# Reshaping a minibinder against a Nitrosotalea Roadblock/LAMTOR2 protein

The target was a Roadblock/LAMTOR2 domain-containing protein from the archaeon Nitrosotalea, and the sequence used may represent just one domain of it.

Target sequence: MQIGLKSLQNFESGSHSPEIFEPVCNMILNLDSNIRFVGVMNNKGKLLTASVKKGVRTFITPQDQEMLLMEIALGVRMRKEHDPQLGPVNFTISYGHKMVSMNFPLDDEILCVSAEKKIDLVAIPFLILQLLEAELHKKEVDDKKNLEQEHV

Its site was a mostly helical surface, with a loop alongside, where methionines and a leucine lay among charged side chains. The binder was a 68-residue helical miniprotein.

Starting binder sequence: SDDADVEGMSRDELRALYPVLKAKLFKLQMQRAARAAQGDDDEAADQKIPNEIRATMKILFAVLDLLQ

Predicted starting complex, target first:
Amino acid sequence: MQIGLKSLQNFESGSHSPEIFEPVCNMILNLDSNIRFVGVMNNKGKLLTASVKKGVRTFITPQDQEMLLMEIALGVRMRKEHDPQLGPVNFTISYGHKMVSMNFPLDDEILCVSAEKKIDLVAIPFLILQLLEAELHKKEVDDKKNLEQEHV
Amino acid sequence: SDDADVEGMSRDELRALYPVLKAKLFKLQMQRAARAAQGDDDEAADQKIPNEIRATMKILFAVLDLLQ
Repeated sequence: MQIGLKSLQNFESGSHSPEIFEPVCNMILNLDSNIRFVGVMNNKGKLLTASVKKGVRTFITPQDQEMLLMEIALGVRMRKEHDPQLGPVNFTISYGHKMVSMNFPLDDEILCVSAEKKIDLVAIPFLILQLLEAELHKKEVDDKKNLEQEHV
Repeated sequence: SDDADVEGMSRDELRALYPVLKAKLFKLQMQRAARAAQGDDDEAADQKIPNEIRATMKILFAVLDLLQ
């Protein structure tokens, strides 16, 4: 498909196209009524897609959000230096005064979740992990099947 | 821009620069936190440190891309 916008051509520089994340973001948003926001960003903190709970307002300006996402992405990349000793990170949780945030490093992307403080932190992060593994494995299989058909 | 020469650096130069940039970023983040705690309301000063943080992070992303 040839859309004439330069931004769409640059869009293919990531490891996955943003549309594969839209369904999983929606599924995660609906896991629990306390989830306010689910987004996927690339490894430089640029948001690729997001699902936002209807009627929920953000706490910060778009500029402050951009800064925060860049900080998260950089932290994830710097932590990978320690993967040989500690293994990769499955998720991190920041329990804040106003909200909870959870970040799930993927290959070249990061799934970011913000939620109300009363969210079940015993269950929800692990359900998100399980959903991510199931949905991204399913997409990975579909992509491999399509690639093999192009080479036949 | 401030990231102009990173792509011309050797791997040894990049490895030497990386911890310097991390230390710079840490110092800037501490300065931002200190100003927030003091309630500084100078609007121009409020943007200087965030802009330096953003610029430093962009250079760090470029260094990390080159070192991977």

At the outset, the binder's third helix lay against the target's Met67, Met70, Leu74 and Arg77, while its second helix reached the target's Glu71, Met78 and Glu81. Each candidate carried one or more mutations and was compared with the incumbent, the best design up to that point. All structures were generated by a model, and the effects on binding were predicted from them rather than measured.

## Around the target's Glu81 and Leu74

The first candidate carried p.Tyr18Lys and was predicted to bind far worse. The binder's Tyr18 had both hydrogen-bonded to the target's Glu81 and rested against it, whereas lysine formed a salt bridge. Opposite charges look attractive, but the binder's Lys22 already paired with that glutamate, and a second flexible cation was probably a poor substitute for the ring.

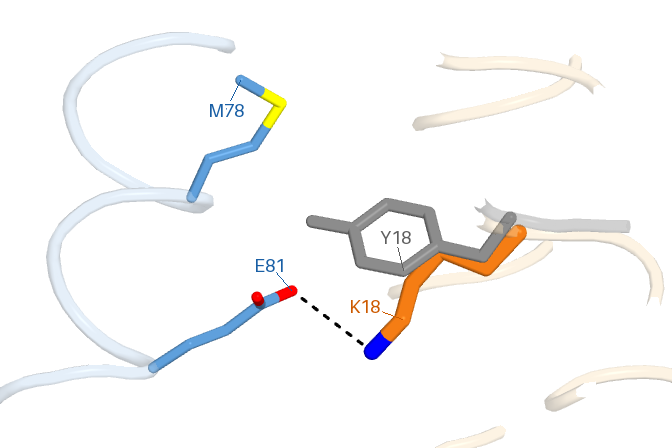
The p.Tyr18Lys mutation beside Met78 and Glu81, with the old side chain in gray, the new one in orange and target residues in blue. Each close-up shows one of several predicted models, with close polar atoms joined by dashes; the description keeps to bonds found in a majority of the models.

With p.Phe61Leu, the modelled interface deteriorated sharply. In the binder's third helix, Phe61 had nestled among the target's Lys44, Met70, Ala73, Leu74 and Arg77. The leucine variant could not be placed on the target with confidence, so its contacts were unknown. A smaller side chain may have been unable to span this patch.

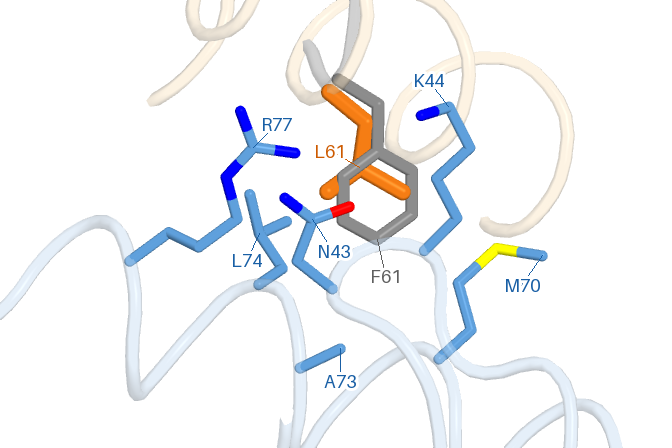
The p.Phe61Leu mutation with the target's Lys44, Met70, Ala73, Leu74 and Arg77.

Next came p.Phe61Ile, which was predicted to be very damaging. Isoleucine touched only the target's Lys44, and farther along the helix the binder's Arg54 lost its contact with the target's Met67. Both aliphatic replacements suggested that hydrophobicity was not enough here without the breadth of an aromatic ring. The starting design remained the incumbent.

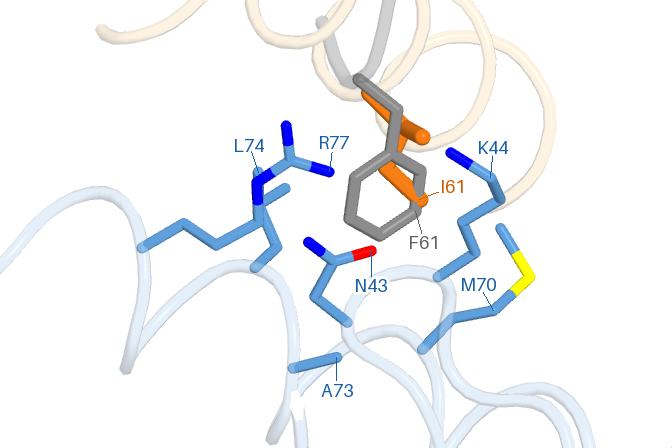
The p.Phe61Ile mutation with the target's Lys44, Met70, Ala73, Leu74 and Arg77.

## The target's Met67 and its neighbours

The pair p.Ile53Leu/p.Arg54Tyr made the modelled interaction stronger and became the incumbent. Both third-helix positions kept their partners on the target: Met67 for Leu53, and Met67 and Met70 for Tyr54. The binder's Met57 also gained contact with Met67. Methionines pack well against aromatic rings, so tyrosine plausibly suited them better than charged arginine, although neither mutation was tested alone.

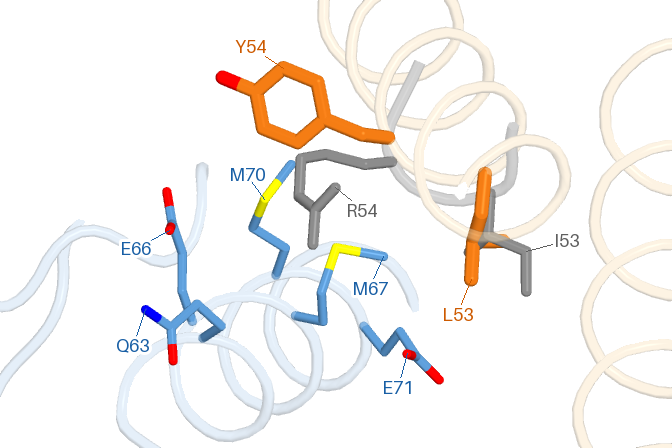
The p.Ile53Leu/p.Arg54Tyr mutations with the target's Glu66, Met67, Met70 and Glu71.

A candidate bearing p.Tyr18Phe/p.Leu53Tyr was predicted to bind much worse and was discarded. Without its hydroxyl, the binder's residue 18 left the target's Glu81 and settled against Met78. Tyr53 kept its contact with the target's Met67 and added packing and a hydrogen bond with Glu71. The lost bond at position 18 was a plausible cause, but the larger residue at 53 could also have contributed.

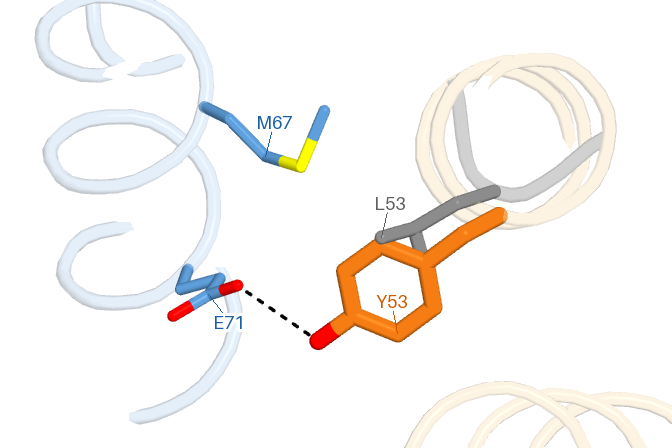
The p.Leu53Tyr mutation with the target's Met67 and Glu71.

Under p.Gln29Tyr/p.Pro50Ser, the modelled interface deteriorated, and the incumbent stayed. In the second helix, the binder's Gln29 had donated a hydrogen bond to the target's Glu71, while tyrosine merely leaned on it. Serine at third-helix position 50 grazed the target's Met67, as proline had. The pair thus gave up a polar bond for little in return, which may explain the decline.

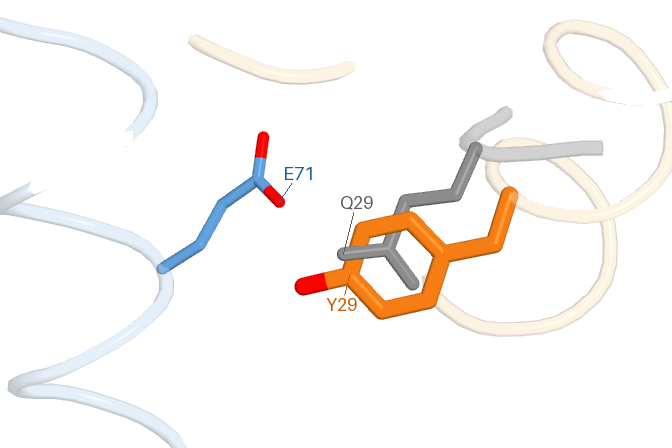
The p.Gln29Tyr mutation with the target's Glu71.

## The two ends of the site

The mutation p.Asp65Trp was predicted to be severely damaging and was dropped. Near the end of the binder's third helix, Asp65 had formed salt bridges with the target's Lys44 and Arg77. No reliable bound arrangement emerged for tryptophan. A bulky, neutral ring could not supply the complementary charge, the likeliest reason for the loss.

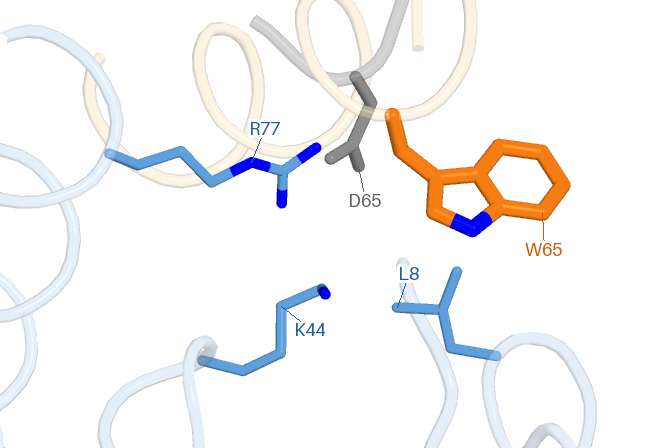
The p.Asp65Trp mutation with the target's Lys44 and Arg77.

With p.Ser1Met/p.Pro50Phe, the modelled interface improved, and this candidate took over as incumbent. The binder's first residue, in a loop, had no steady target contact in either form. At position 50, where proline had only brushed the target's Met67, phenylalanine packed against both Gln63 and Met67. This extra coverage seemed the natural explanation, though the two mutations were not separated.

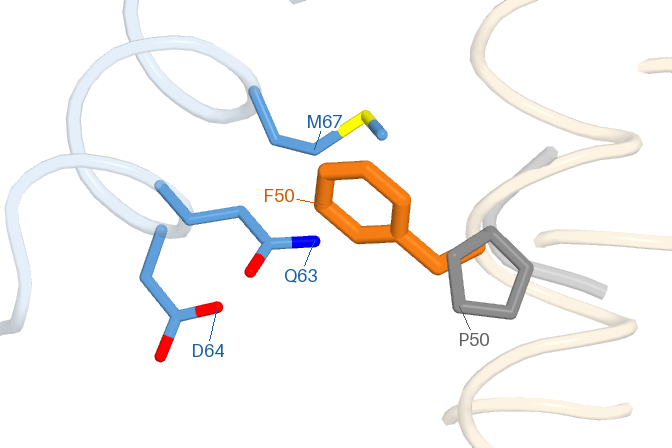
The p.Pro50Phe mutation with the target's Gln63, Asp64 and Met67.

## Facing the target's acidic residues

The modelled interaction became far weaker with p.Lys22Thr/p.Gln29Phe, which was not kept. In the binder's second helix, Thr22 still touched the target's Met78 but lacked lysine's salt bridge to Glu81, and the binder's Tyr18 lost its hold on Glu81 too. Phe29 packed on the target's Glu71, which Gln29 only grazed in this incumbent. New packing apparently could not offset the disruption around Glu81.

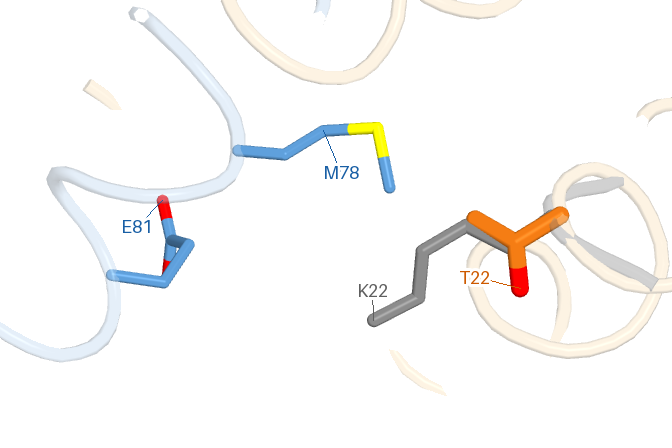
The p.Lys22Thr mutation with the target's Met78 and Glu81.

The following candidate, p.Gln29Asp/p.Arg32Asn, was predicted to bind worse and was set aside. Asp29 put a negative charge close to the target's Glu71. Also in the second helix, Asn32 made no steady contact, whereas arginine had formed a salt bridge with that glutamate. Trading attraction for repulsion probably outweighed a new contact between the binder's Tyr18 and the target's Met78.

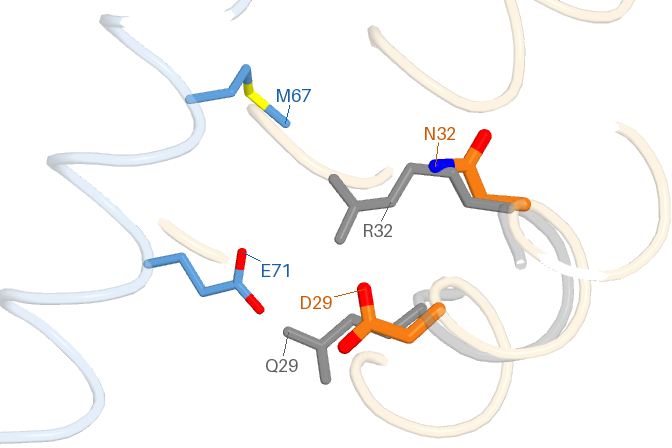
The p.Gln29Asp/p.Arg32Asn mutations with the target's Met67 and Glu71.

## Along the target's methionines and beyond

Introducing p.Phe50Ile/p.Lys58Met made the modelled interaction weaker, so the incumbent held. The binder's Ile50 touched the target's Met67 but no longer reached Gln63. In the same helix, Met58 packed on the target's Met70, as lysine had. The reduced reach at position 50 fitted a preference for a large ring there, although removing the lysine's charge may also have mattered.

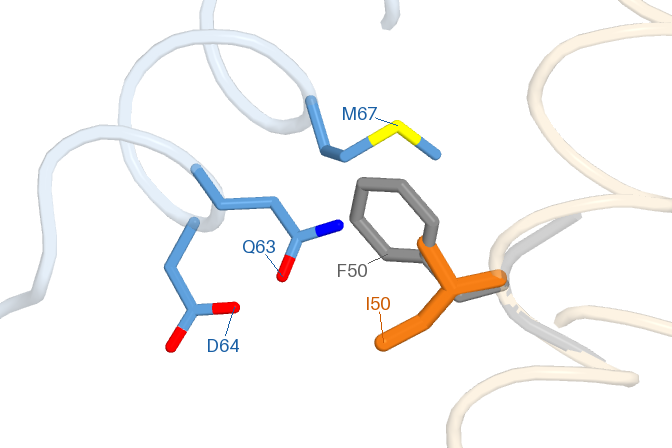
The p.Phe50Ile mutation with the target's Gln63, Asp64 and Met67.

The mutation p.Asp3Glu was predicted to be tolerated, with essentially no change. This residue sat in the binder's first helix, and neither form made steady contact with the target. Lengthening an acidic side chain away from the interface would be expected to do little, and the incumbent kept its aspartate.

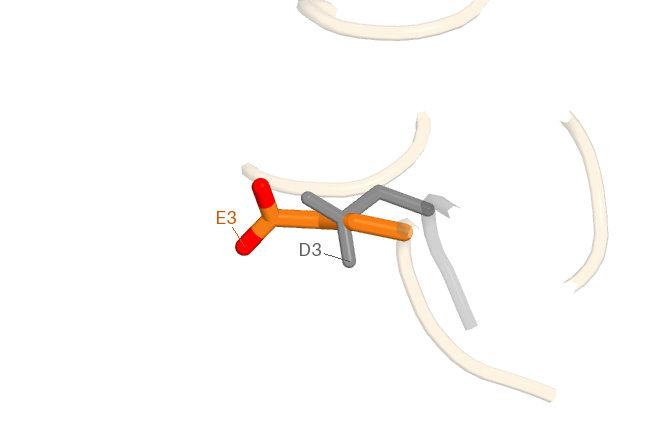
The p.Asp3Glu mutation, with no target residue close enough to be drawn.

On its own, p.Met57Ile was predicted to be advantageous, and it was carried forward. The binder's Met57 had spread over the target's Met67, Met70, Glu71 and Leu74. Isoleucine touched only Met70 and Leu74, while the binder's Tyr54 gained packing against the target's Glu66. A compact, less flexible side chain may have let the helix seat better, even though it reached less of the target itself.

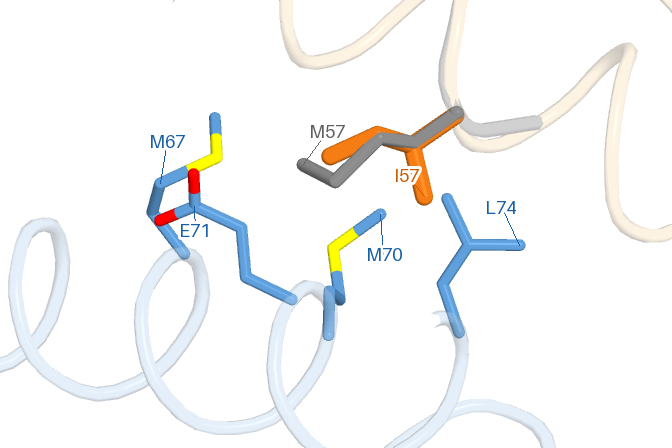
The p.Met57Ile mutation with the target's Met67, Met70, Glu71 and Leu74.

## From the target's Glu71 to Glu81

The modelled interface deteriorated greatly with p.Leu64Tyr, which was rejected. Late in the third helix, the binder's Leu64 had rested on the target's Arg77. Tyrosine kept that contact, added Leu74 and hydrogen-bonded to Glu81. These contacts did not explain the result, a reminder that additional interactions need not mean a better fit.

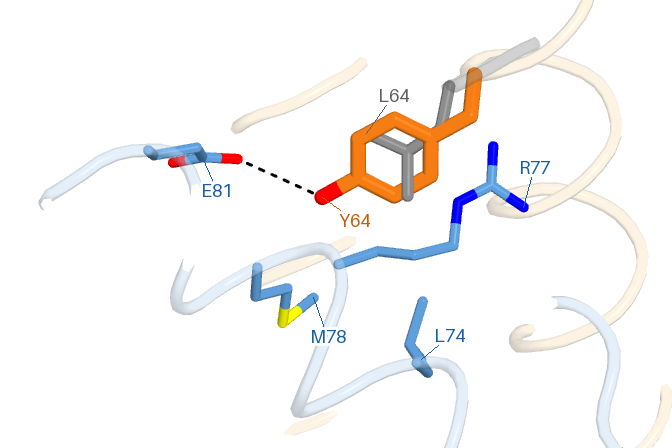
The p.Leu64Tyr mutation with the target's Leu74, Arg77, Met78 and Glu81.

The combination p.Ile57Tyr/p.Gln68Trp was predicted to bind far worse, leaving the incumbent in place. The binder's Tyr57 extended to the target's Met67 and Glu71 as well as Met70 and Leu74. Its terminal Trp68 packed on the target's Glu81, whereas glutamine had skimmed Arg77. Meanwhile the binder lost the Lys22 salt bridge to Glu81, along with the Arg32 salt bridge and the Gln29 hydrogen bond, present again in this incumbent, to Glu71. The added bulk may have displaced the second helix's polar side chains.

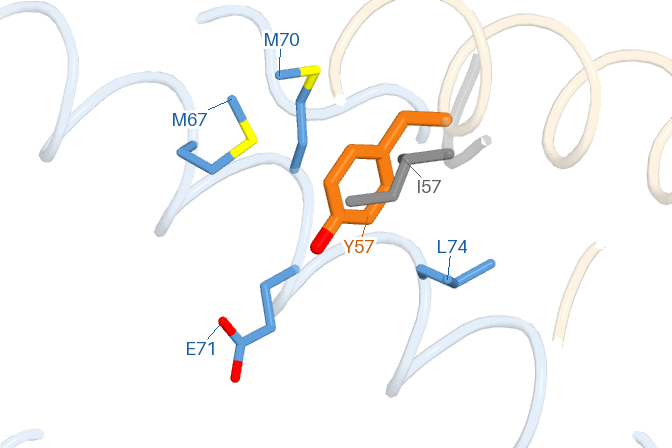
The p.Ile57Tyr mutation with the target's Met67, Met70, Glu71 and Leu74.

For p.Leu25Met/p.Arg32Leu, the modelled interaction was weaker, and neither mutation was retained. In the binder's second helix, Met25 packed on the target's Leu74 and Met78, where leucine had hardly reached Leu74. Leu32, however, had no steady partner, and the salt bridge to the target's Glu71 was gone. The charge pair was plausibly worth more than the added hydrophobic contact.

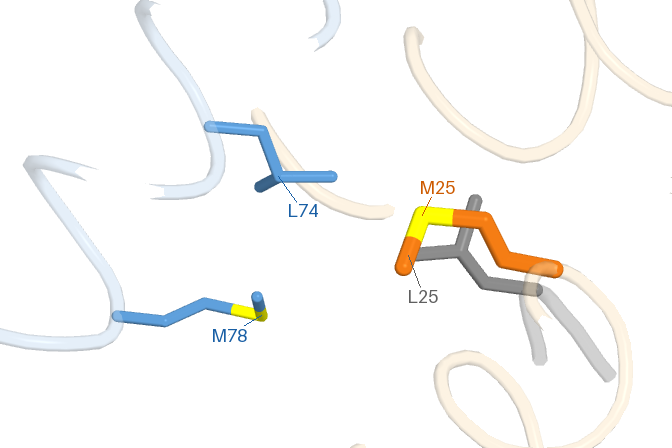
The p.Leu25Met mutation with the target's Leu74 and Met78.

With p.Arg32Glu/p.Phe50Pro, the modelled interface deteriorated steeply, and the incumbent was unchanged. The binder's Glu32 could not pair with the target's Glu71 and made no steady contact, while Pro50 lost the target's Gln63 and only grazed Met67. The binder also lost its Gln29 bond to Glu71 and its Tyr54 packing on Glu66, although Leu25 gained contact with the target's Met78. Either mutation, or both, could have driven the decline.

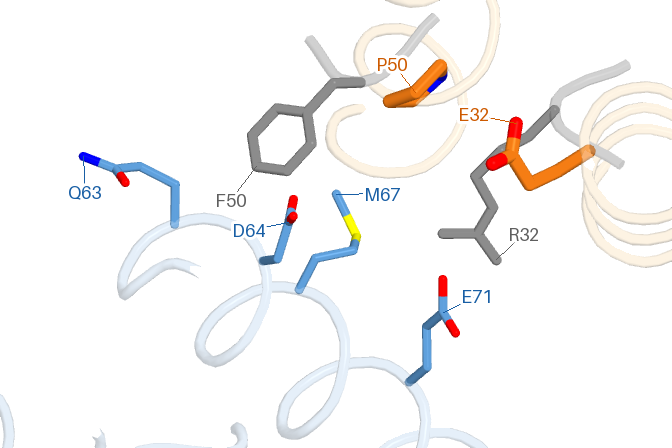
The p.Arg32Glu/p.Phe50Pro mutations with the target's Gln63, Asp64, Met67 and Glu71.

The candidate p.Phe61Leu/p.Leu64Lys was predicted to be highly damaging and was not adopted. Of the patch that the binder's Phe61 had covered, leucine retained only the target's Leu74. Lys64 still packed on the target's Arg77 and added a salt bridge to Glu81, and the binder's Ile57 gained contact with Glu71. Since p.Phe61Leu alone had caused a large predicted loss earlier, the missing ring was the probable cause, and the lysine's own effect remained unknown.

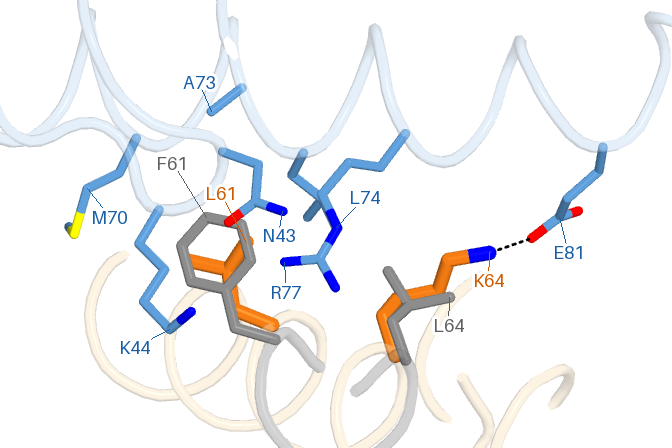
The p.Phe61Leu/p.Leu64Lys mutations with the target's Lys44, Met70, Ala73, Leu74, Arg77 and Glu81.

## The whole interface

The best design overall carried p.Ser1Met/p.Pro50Phe/p.Ile53Leu/p.Arg54Tyr/p.Met57Ile. It was predicted to bind far better than the starting design, and its interface was modelled with confidence. In that model, the binder's Tyr54 also hydrogen-bonded to the target's Glu66.

Final binder sequence: MDDADVEGMSRDELRALYPVLKAKLFKLQMQRAARAAQGDDDEAADQKIFNELYATIKILFAVLDLLQ

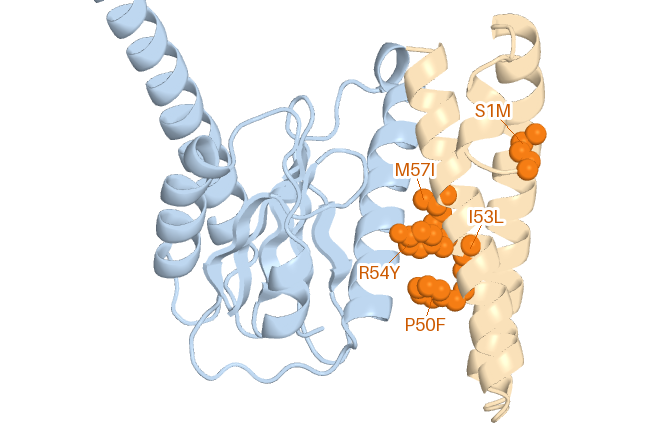
The whole final complex, with the target in pale blue, the binder in pale orange and side chains that differ from the start as orange spheres.

The predictions favored a largely hydrophobic third helix on the binder, with the broad ring of Phe61 covering the target's Met70, Ala73 and Leu74 and reaching Lys44 and Arg77. They preferred compact isoleucine at binder position 57 and leucine over tyrosine at 64. Near the target's Met67, they favored the binder's Phe50, Leu53 and Tyr54, although that evidence came from paired mutations.

Around this core, the predictions favored polar partners for the target's charges. The binder's Asp65 met Lys44 and Arg77, its Tyr18 and Lys22 held Glu81, and its Gln29 and Arg32 engaged Glu71, with the support for positions 22, 29 and 32 again coming from pairs. They argued against replacing Phe61 with a smaller aliphatic residue, placing acidic side chains near the target's Glu71, and adding bulk or hydrophobic contact at the expense of these salt bridges and hydrogen bonds.